The target was a DUF3791 domain-containing protein from Paraprevotella.

Target sequence: MEKYIELSNEEIRLGFVSTCIESVAAALKRPYHEVFLRMKKTGMIRDYIYHCYDALHSDSLENVTAELIGLLKKRGG

Starting nanobody, numbered sequentially like the target: QVQLVESGGGVVQPGRSLRLSCAASGFSISDYILGWYRQAPGKQRELVASILRYTGSTNYADSVKGRFTISRDNSKNTMYLQMNSLKPEDTAVYYCATFGLDPETGGADEHWGQGTQVTVSS

Predicted structure:
């Protein structure tokens, strides 16, 4: 069902960020808060997912999740 | 010292092809999400094509899907946009961009070229 509520671009991006963190946590089978903190520590929340919204949101959640796991593992977060 | 330089733009007739190149110096494109954006007069800049870093997944705007192809050659530190079957609606300034995280600071590490004009006109 399509939503017709006027959301700001910021609200839309923050919703995408939350969905990405949930998806990564599910894929790693780790608690959400643990994964959130690991991603925040490495800059992935604000400076990757939020910042690169245009390039990331157009792909499938599956591909984005794999992308984020690859980055998280490289940076040792 | 860090730089992205686009080339290959020009004026072409509808139905023709152009290949844009974007050469990077001072950093490796293999560490970044790669993208081509465009901006037509009076319009907002839009993502045209992208390549994700780890999966290599490519994505395209609906308006160019099937006609444009993004690619990269890491050995030449260059990304490309092959633009086939060009239409007047493709007229814009095209920008290459890279997105990633600074390995030392964890902050956004974003680079943009200066842009190259593509004009599709009879």
């Amino acid at each position: 069902m399509e939503k017709y509520i006027e959301l700001s671009n910021e609200e839309i991006r923050l919703g995408f960020v939350s969905t990405c963190i949930e998806s990564v946590a599910a894929a790693l089978k780790r608690p959400y808060h643990e994964v959130f903190l690991r991603m925040k520590k490495t800059g992935m929340i604000r400076d990757y997912i939020y910042h690169c919204y245009d390039a990331l949101h157009s792909d499938s959640l599956e591909n984005v999740t794999a992308e984020l796991i690859g980055l998280l593992k490289k940076r040792g977060g | 010292q860090v730089q992205l330089v686009e080339s290959g733009g020009g004026v072409v007739q509808p139905g023709r092809s152009l290949r844009l190149s974007c050469a990077a110096s001072g950093f490796s494109i293999s560490d970044y999400i790669l993208g081509w954006y465009r901006q037509a007069p009076g319009k907002q800049r839009e993502l045209v094509a992208s390549i994700l870093r780890y999966t290599g997944s490519t994505n395209y705007a609906d308006s160019v899907k099937g006609r444009f192809t993004i690619s990269r050659d890491n050995s030449k530190n260059t990304m490309y946009l092959q633009m086939n079957s060009l239409k007047p609606e493709d007229t814009a300034v095209y920008y290459c961009a890279t997105f990633g995280l600074d390995p030392e600071t964890g902050g956004a590490d974003e680079h943009w070229g200066q842009g190259t004009q593509v004009t599709v006109s009879s």

All structures and binding changes were computed predictions, not laboratory measurements.

The first step was G100S in the binder's CDR3, where Gly100 only grazed the target's Asp47 and Tyr48. The direction of predicted binding was downward, and glycine stayed. Ser100 brushed Tyr48, while the binder's Glu110 stopped packing against target His51. These small shifts did not clearly explain the decline.

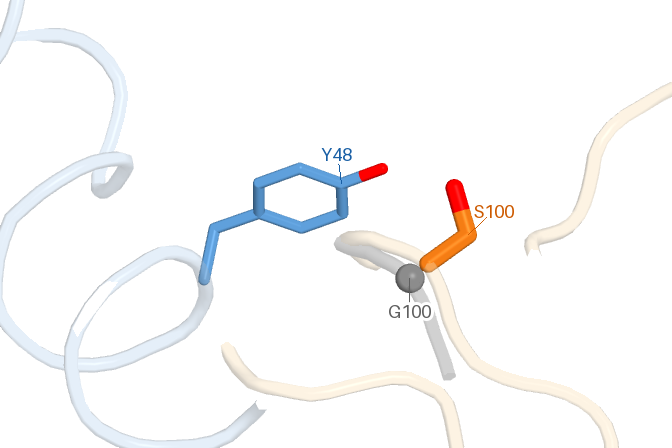
G100S beside target Tyr48, with the old side chain in gray, the new in orange and target residues in blue. These views use one predicted model apiece and draw its polar contacts as dashes; the text follows the consensus of the predictions, so the two can differ.

D31S replaced a CDR1 aspartate that formed a salt bridge with target Lys74. The takeaway was that predicted binding held steady, and Asp31 was retained. Ser31 had no lasting contact with the target, and the binder's Glu110 again lost its packing on target His51. The salt bridge apparently contributed little, as is common when water competes for both charges.

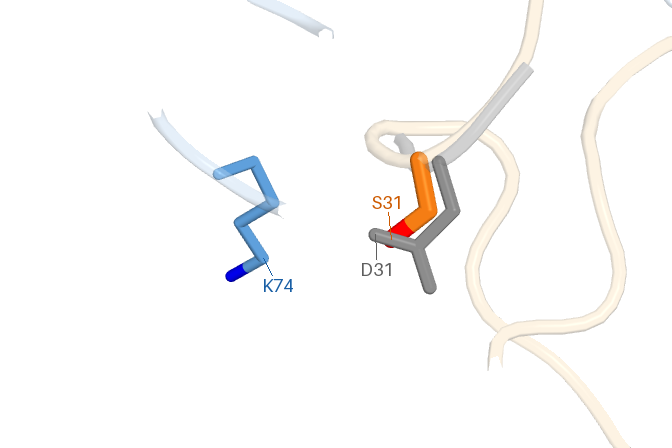
D31S beside target Lys74.

L101H altered a CDR3 leucine that lay against the target's Gly43, Met44, Asp47, Tyr48 and Arg75. This binder was expected to bind far less avidly than the running best. It could not be placed reliably on the target, so its contacts were unknown. A flat, polar imidazole was probably a poor substitute for a branched hydrocarbon.

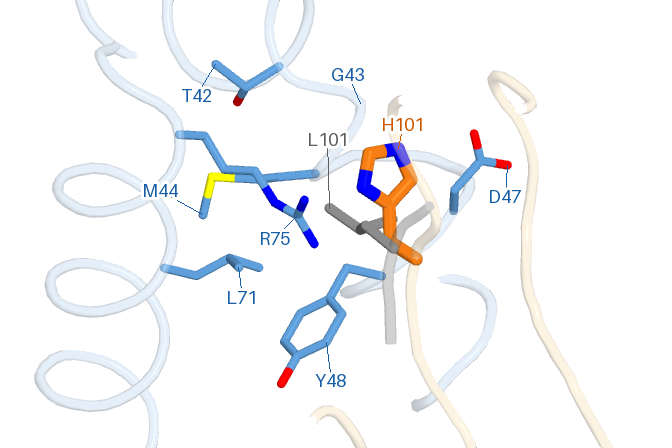
L101H among target residues including Gly43, Met44, Asp47, Tyr48 and Arg75.

In CDR2, R53P replaced an arginine whose backbone hydrogen-bonded to target Glu67 and which rested against the likewise positive target Lys74. The variant behaved in the predictions as a greatly improved binder and became the running best. Pro53 packed against Glu67. The binder's Thr55 gained a further hydrogen bond to that glutamate, and its Ile33 and Leu52 reached target Cys52 and Leu56, respectively, although its Leu101 and Glu110 lost packing on target Arg75 and His51. Relief of charge repulsion was a likely cause, perhaps aided by proline stiffening the loop.

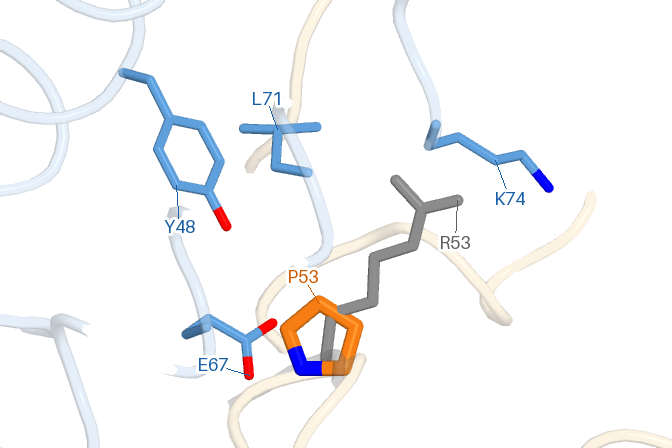
R53P with target Tyr48, Glu67, Leu71 and Lys74.

The next step was L101Y. The binder's Leu101 now packed against target Gly43, Met44, Asp47 and Tyr48 and made a backbone hydrogen bond to Arg75. The replacement was predicted to leave the nanobody much less able to bind. Tyr101 touched target Thr42, Gly43, Asp47 and Arg75, but neither Met44 nor Tyr48. The binder's Ile33 picked up target Ala55, while its Asp102 lost a backbone hydrogen bond to Arg75. The ring seemed too bulky to settle where leucine had.

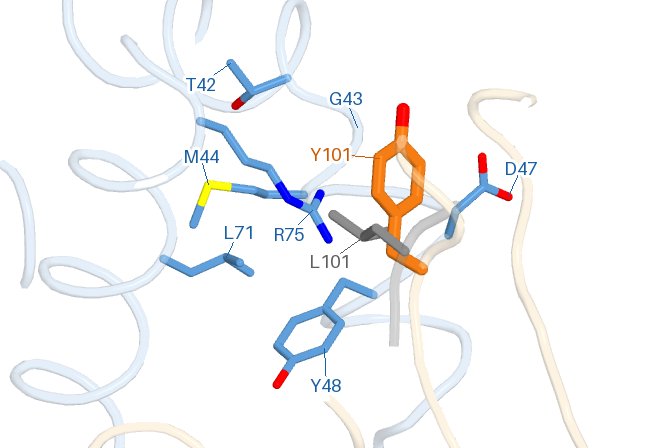
L101Y among target residues including Thr42, Met44, Tyr48 and Arg75.

E110Q removed the charge from a CDR3 glutamate hydrogen-bonded to target His51. Computed binding moved downward. Gln110 kept the hydrogen bond, so the contacts alone did not account for the result. A carboxylate may have been the stronger partner, especially if the histidine carried some positive charge.

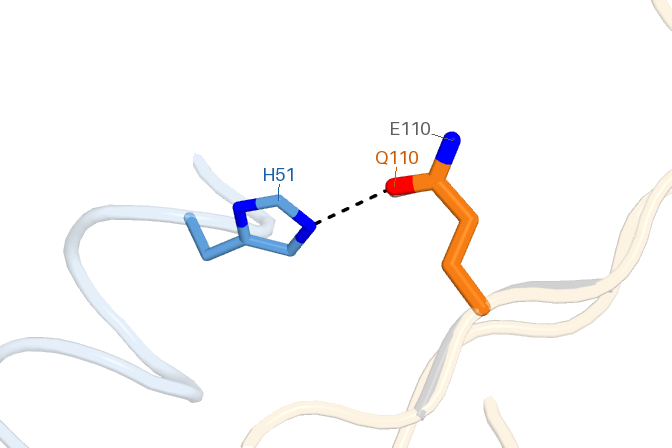
E110Q beside target His51.

L101V shortened the binder side chain that spanned target Gly43, Met44, Asp47 and Tyr48. Here the finding was that predicted binding deteriorated. Val101 kept Gly43, Tyr48 and the backbone hydrogen bond to target Arg75, but lost Met44 and Asp47. The binder's Pro103 gained contact with Arg75, and its Ala108 parted from target His51. Valine was probably too short to fill the site.

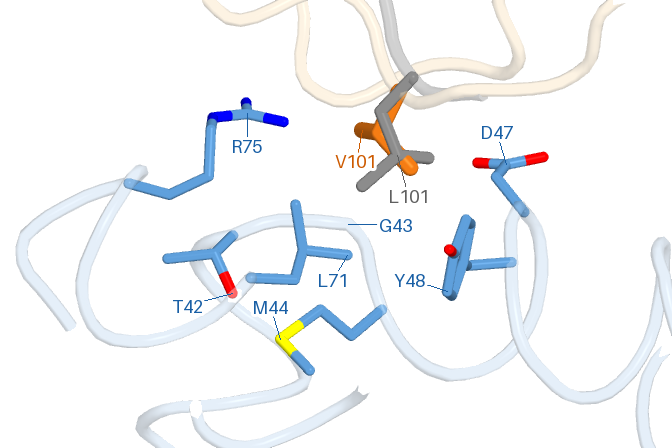
L101V among target residues including Gly43, Met44, Asp47 and Tyr48.

G100R put a long, positive side chain in place of the binder glycine that skimmed target Asp47 and Tyr48. The resulting nanobody was expected to bind less avidly than the running best. Arg100 scarcely met Tyr48. New packing of the binder's Leu47, Tyr54 and Pro103 on target Asp54, Lys74 and Arg75, respectively, did not explain the loss. Arginine may have burdened the loop while offering little contact of its own.

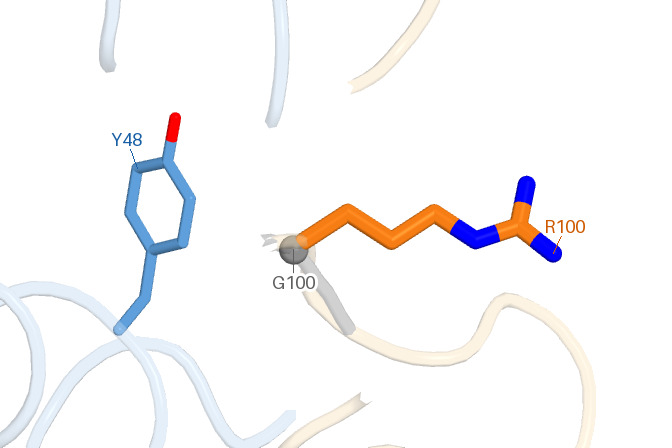
G100R beside target Tyr48.

Y54L replaced a CDR2 tyrosine that lay along a target helix at Glu67, Gly70 and Leu71, with a backbone hydrogen bond to Glu67. The variant was modelled as an improved binder and was carried forward with R53P. Leu54 kept the hydrogen bond and the packing on Glu67 and Gly70 but gave up Leu71, while the binder's Leu101 regained packing on target Arg75. A smaller nonpolar side chain perhaps sat more comfortably against the helix.

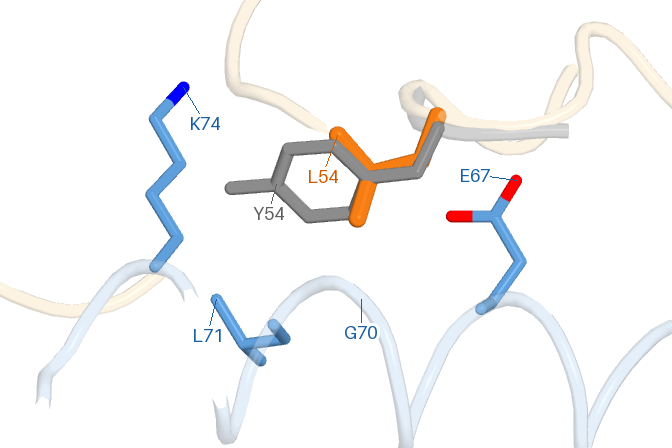
Y54L with target Glu67, Gly70, Leu71 and Lys74.

In CDR1, I33W enlarged an isoleucine nestled against target Tyr48, Cys52 and Leu56. The replacement was predicted to leave the binder far less able to bind. No trustworthy arrangement of the complex emerged. The indole plausibly needed more room than this hydrophobic patch allowed.

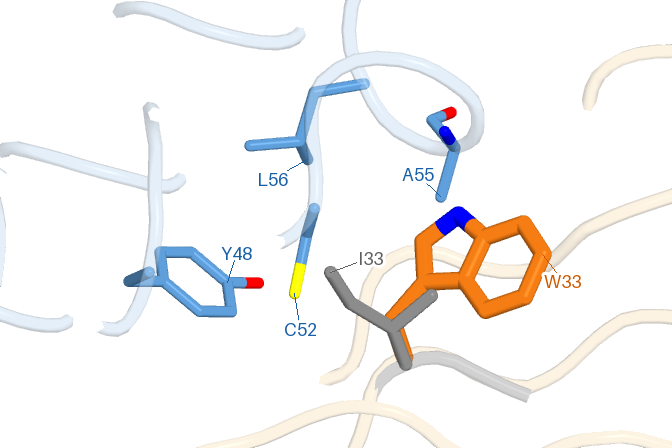
I33W with target Tyr48, Cys52, Ala55 and Leu56.

L101I moved the branch point of the binder side chain touching target Gly43, Met44, Asp47, Tyr48 and Arg75. Predicted binding showed no clear movement either way, and leucine stayed. Ile101 packed only against Asp47 and Tyr48, with a backbone hydrogen bond to Arg75. Since valine had lost Asp47 and tyrosine had lost Tyr48, an aliphatic side chain able to reach both seemed to be what mattered.

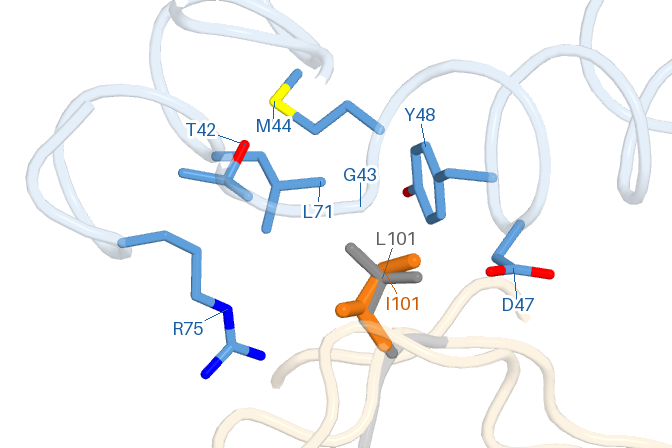
L101I among target residues including Asp47, Tyr48 and Arg75.

I33F set a phenyl ring where the binder's isoleucine met target Tyr48, Cys52 and Leu56. The upshot was that computed binding deteriorated sharply. The binder's placement was too uncertain for contacts to be read. Because phenylalanine is also hydrophobic, size or shape was the likelier problem.

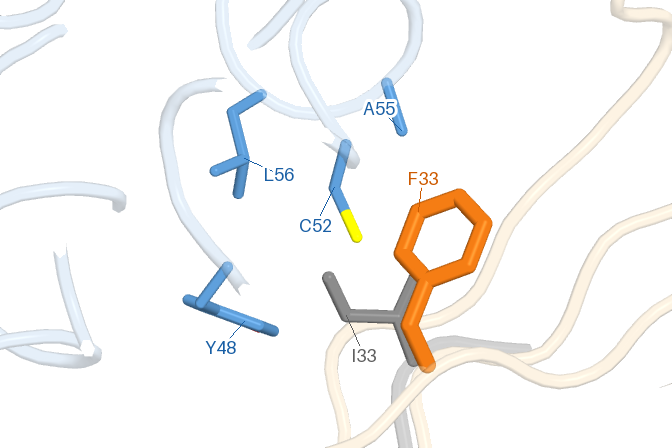
I33F with target Tyr48, Cys52, Ala55 and Leu56.

G100S was then applied to the running best carrying Pro53 and Leu54, in which Gly100 still only grazed target Asp47 and Tyr48. This binder was expected to bind more avidly than the running best, and took its place. Ser100 lightly touched target Asp47, Tyr48 and Arg75. The binder's Leu101 exchanged packing on Arg75 for a backbone hydrogen bond, its Pro103 settled against that arginine, and its Ala108 left Asp47. Serine may have acted by adjusting the loop. As the same replacement had lowered predicted binding in the starting design, its value appeared to depend on one or both CDR2 changes.

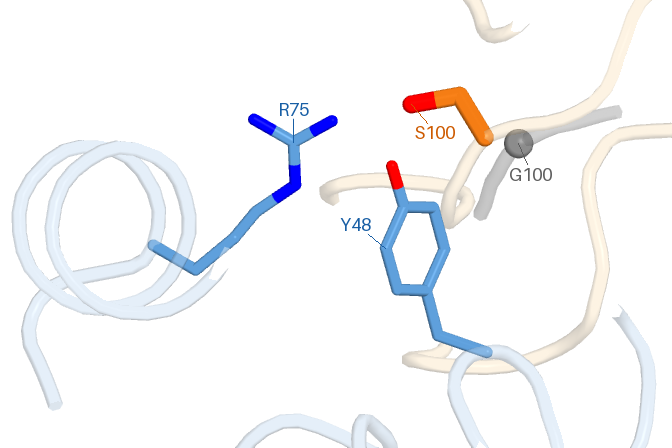
G100S with target Tyr48 and Arg75.

S100E introduced a negative charge where the binder's serine brushed target Asp47, Tyr48 and Arg75. The variant behaved in the predictions as a severely compromised binder, with no dependable bound structure. Repulsion from Asp47 was possible, although the earlier decline with arginine suggested that length was also a liability.

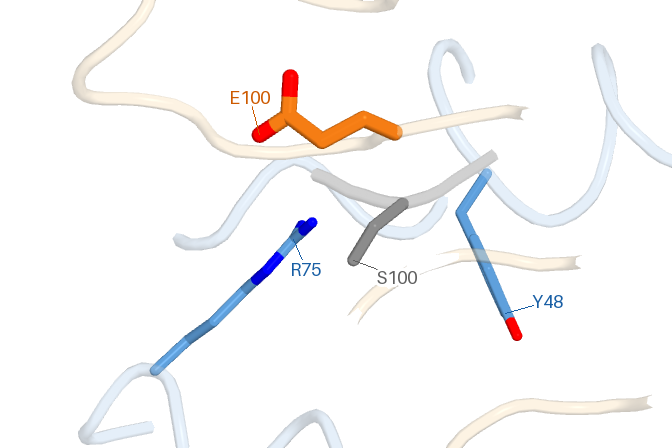
S100E with target Tyr48 and Arg75.

T105S trimmed a methyl group from a CDR3 threonine that had no persistent target contact. The replacement was predicted to leave the nanobody about as able to bind, and was not adopted. Ser105 also stayed clear of the target, which probably explained the indifference.

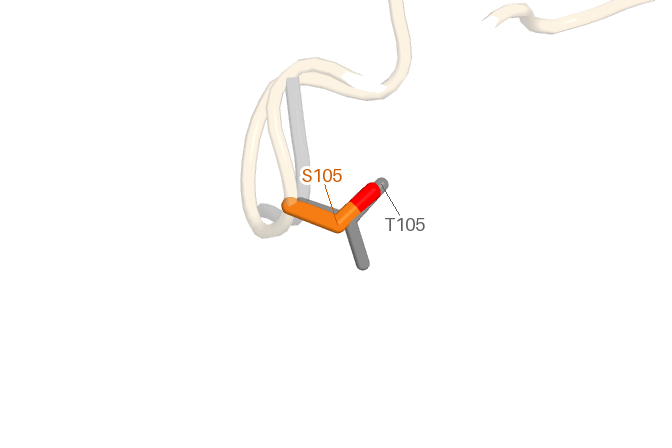
T105S, with no target residue near enough to be drawn.

D31Q placed a neutral amide at the binder position that formed the salt bridge with target Lys74. Computed binding showed no appreciable shift, and aspartate remained. Gln31 hydrogen-bonded to the same lysine. Together with D31S, this suggested that the charge was dispensable.

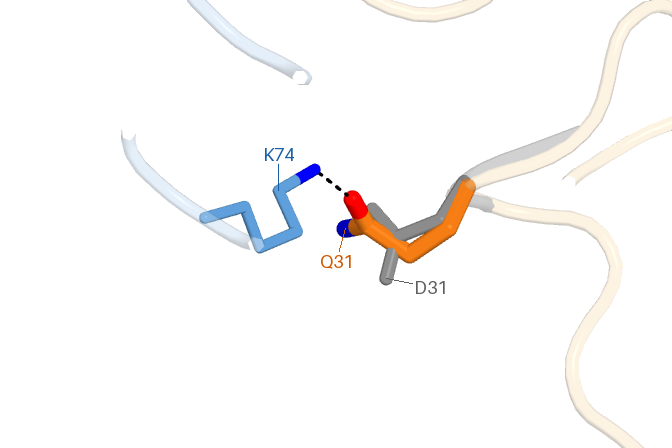
D31Q beside target Lys74.

I33Y exchanged the binder isoleucine resting on target Tyr48, Cys52 and Leu56 for tyrosine. The takeaway was a steep deterioration in predicted binding. As with tryptophan and phenylalanine, no reliable complex was obtained, supporting the inference that this patch had no room for an aromatic ring.

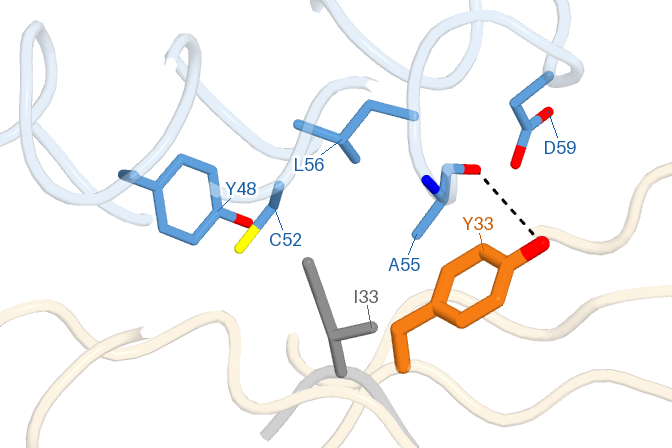
I33Y with target Tyr48, Cys52, Ala55, Leu56 and Asp59.

The best design overall carried R53P, Y54L and G100S. It was predicted to bind far better than the starting nanobody, and its interface was modelled with confidence.

Final sequence: QVQLVESGGGVVQPGRSLRLSCAASGFSISDYILGWYRQAPGKQRELVASILPLTGSTNYADSVKGRFTISRDNSKNTMYLQMNSLKPEDTAVYYCATFSLDPETGGADEHWGQGTQVTVSS

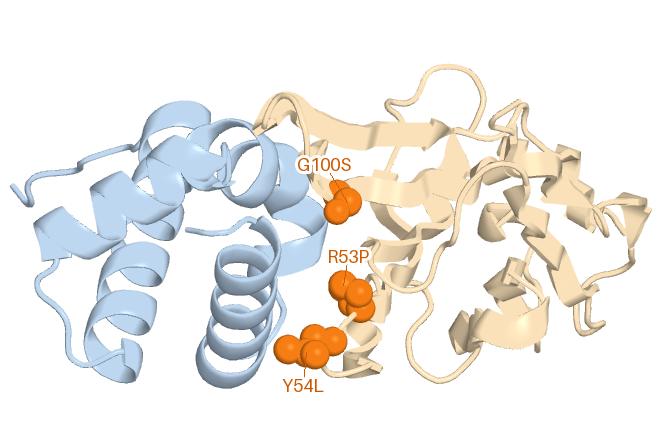
The final complex, with the target in pale blue, the binder in pale orange and side chains differing from the start as orange spheres.

The predictions favored a binder that met this largely helical site with aliphatic side chains: Ile33 against target Tyr48, Cys52 and Leu56, and leucine or isoleucine at 101 against target Asp47 and Tyr48. In CDR2 they favored Pro53 and Leu54, which joined Thr55 around target Glu67. In CDR3 they preferred glutamate to glutamine at 110, opposite target His51, and a small residue at 100, with serine ahead only after CDR2 had changed. The binder's Ser57 and Asn59 hydrogen-bonded to target Asp59, and its Leu47, Leu52 and Phe99 added packing, but none of these was varied. Binder positions 31 and 105 tolerated the replacements tried.

The predictions argued against aromatic rings at binder positions 33 and 101, a shorter side chain at 101, long charged residues at 100, and arginine at 53 beside the target's Lys74.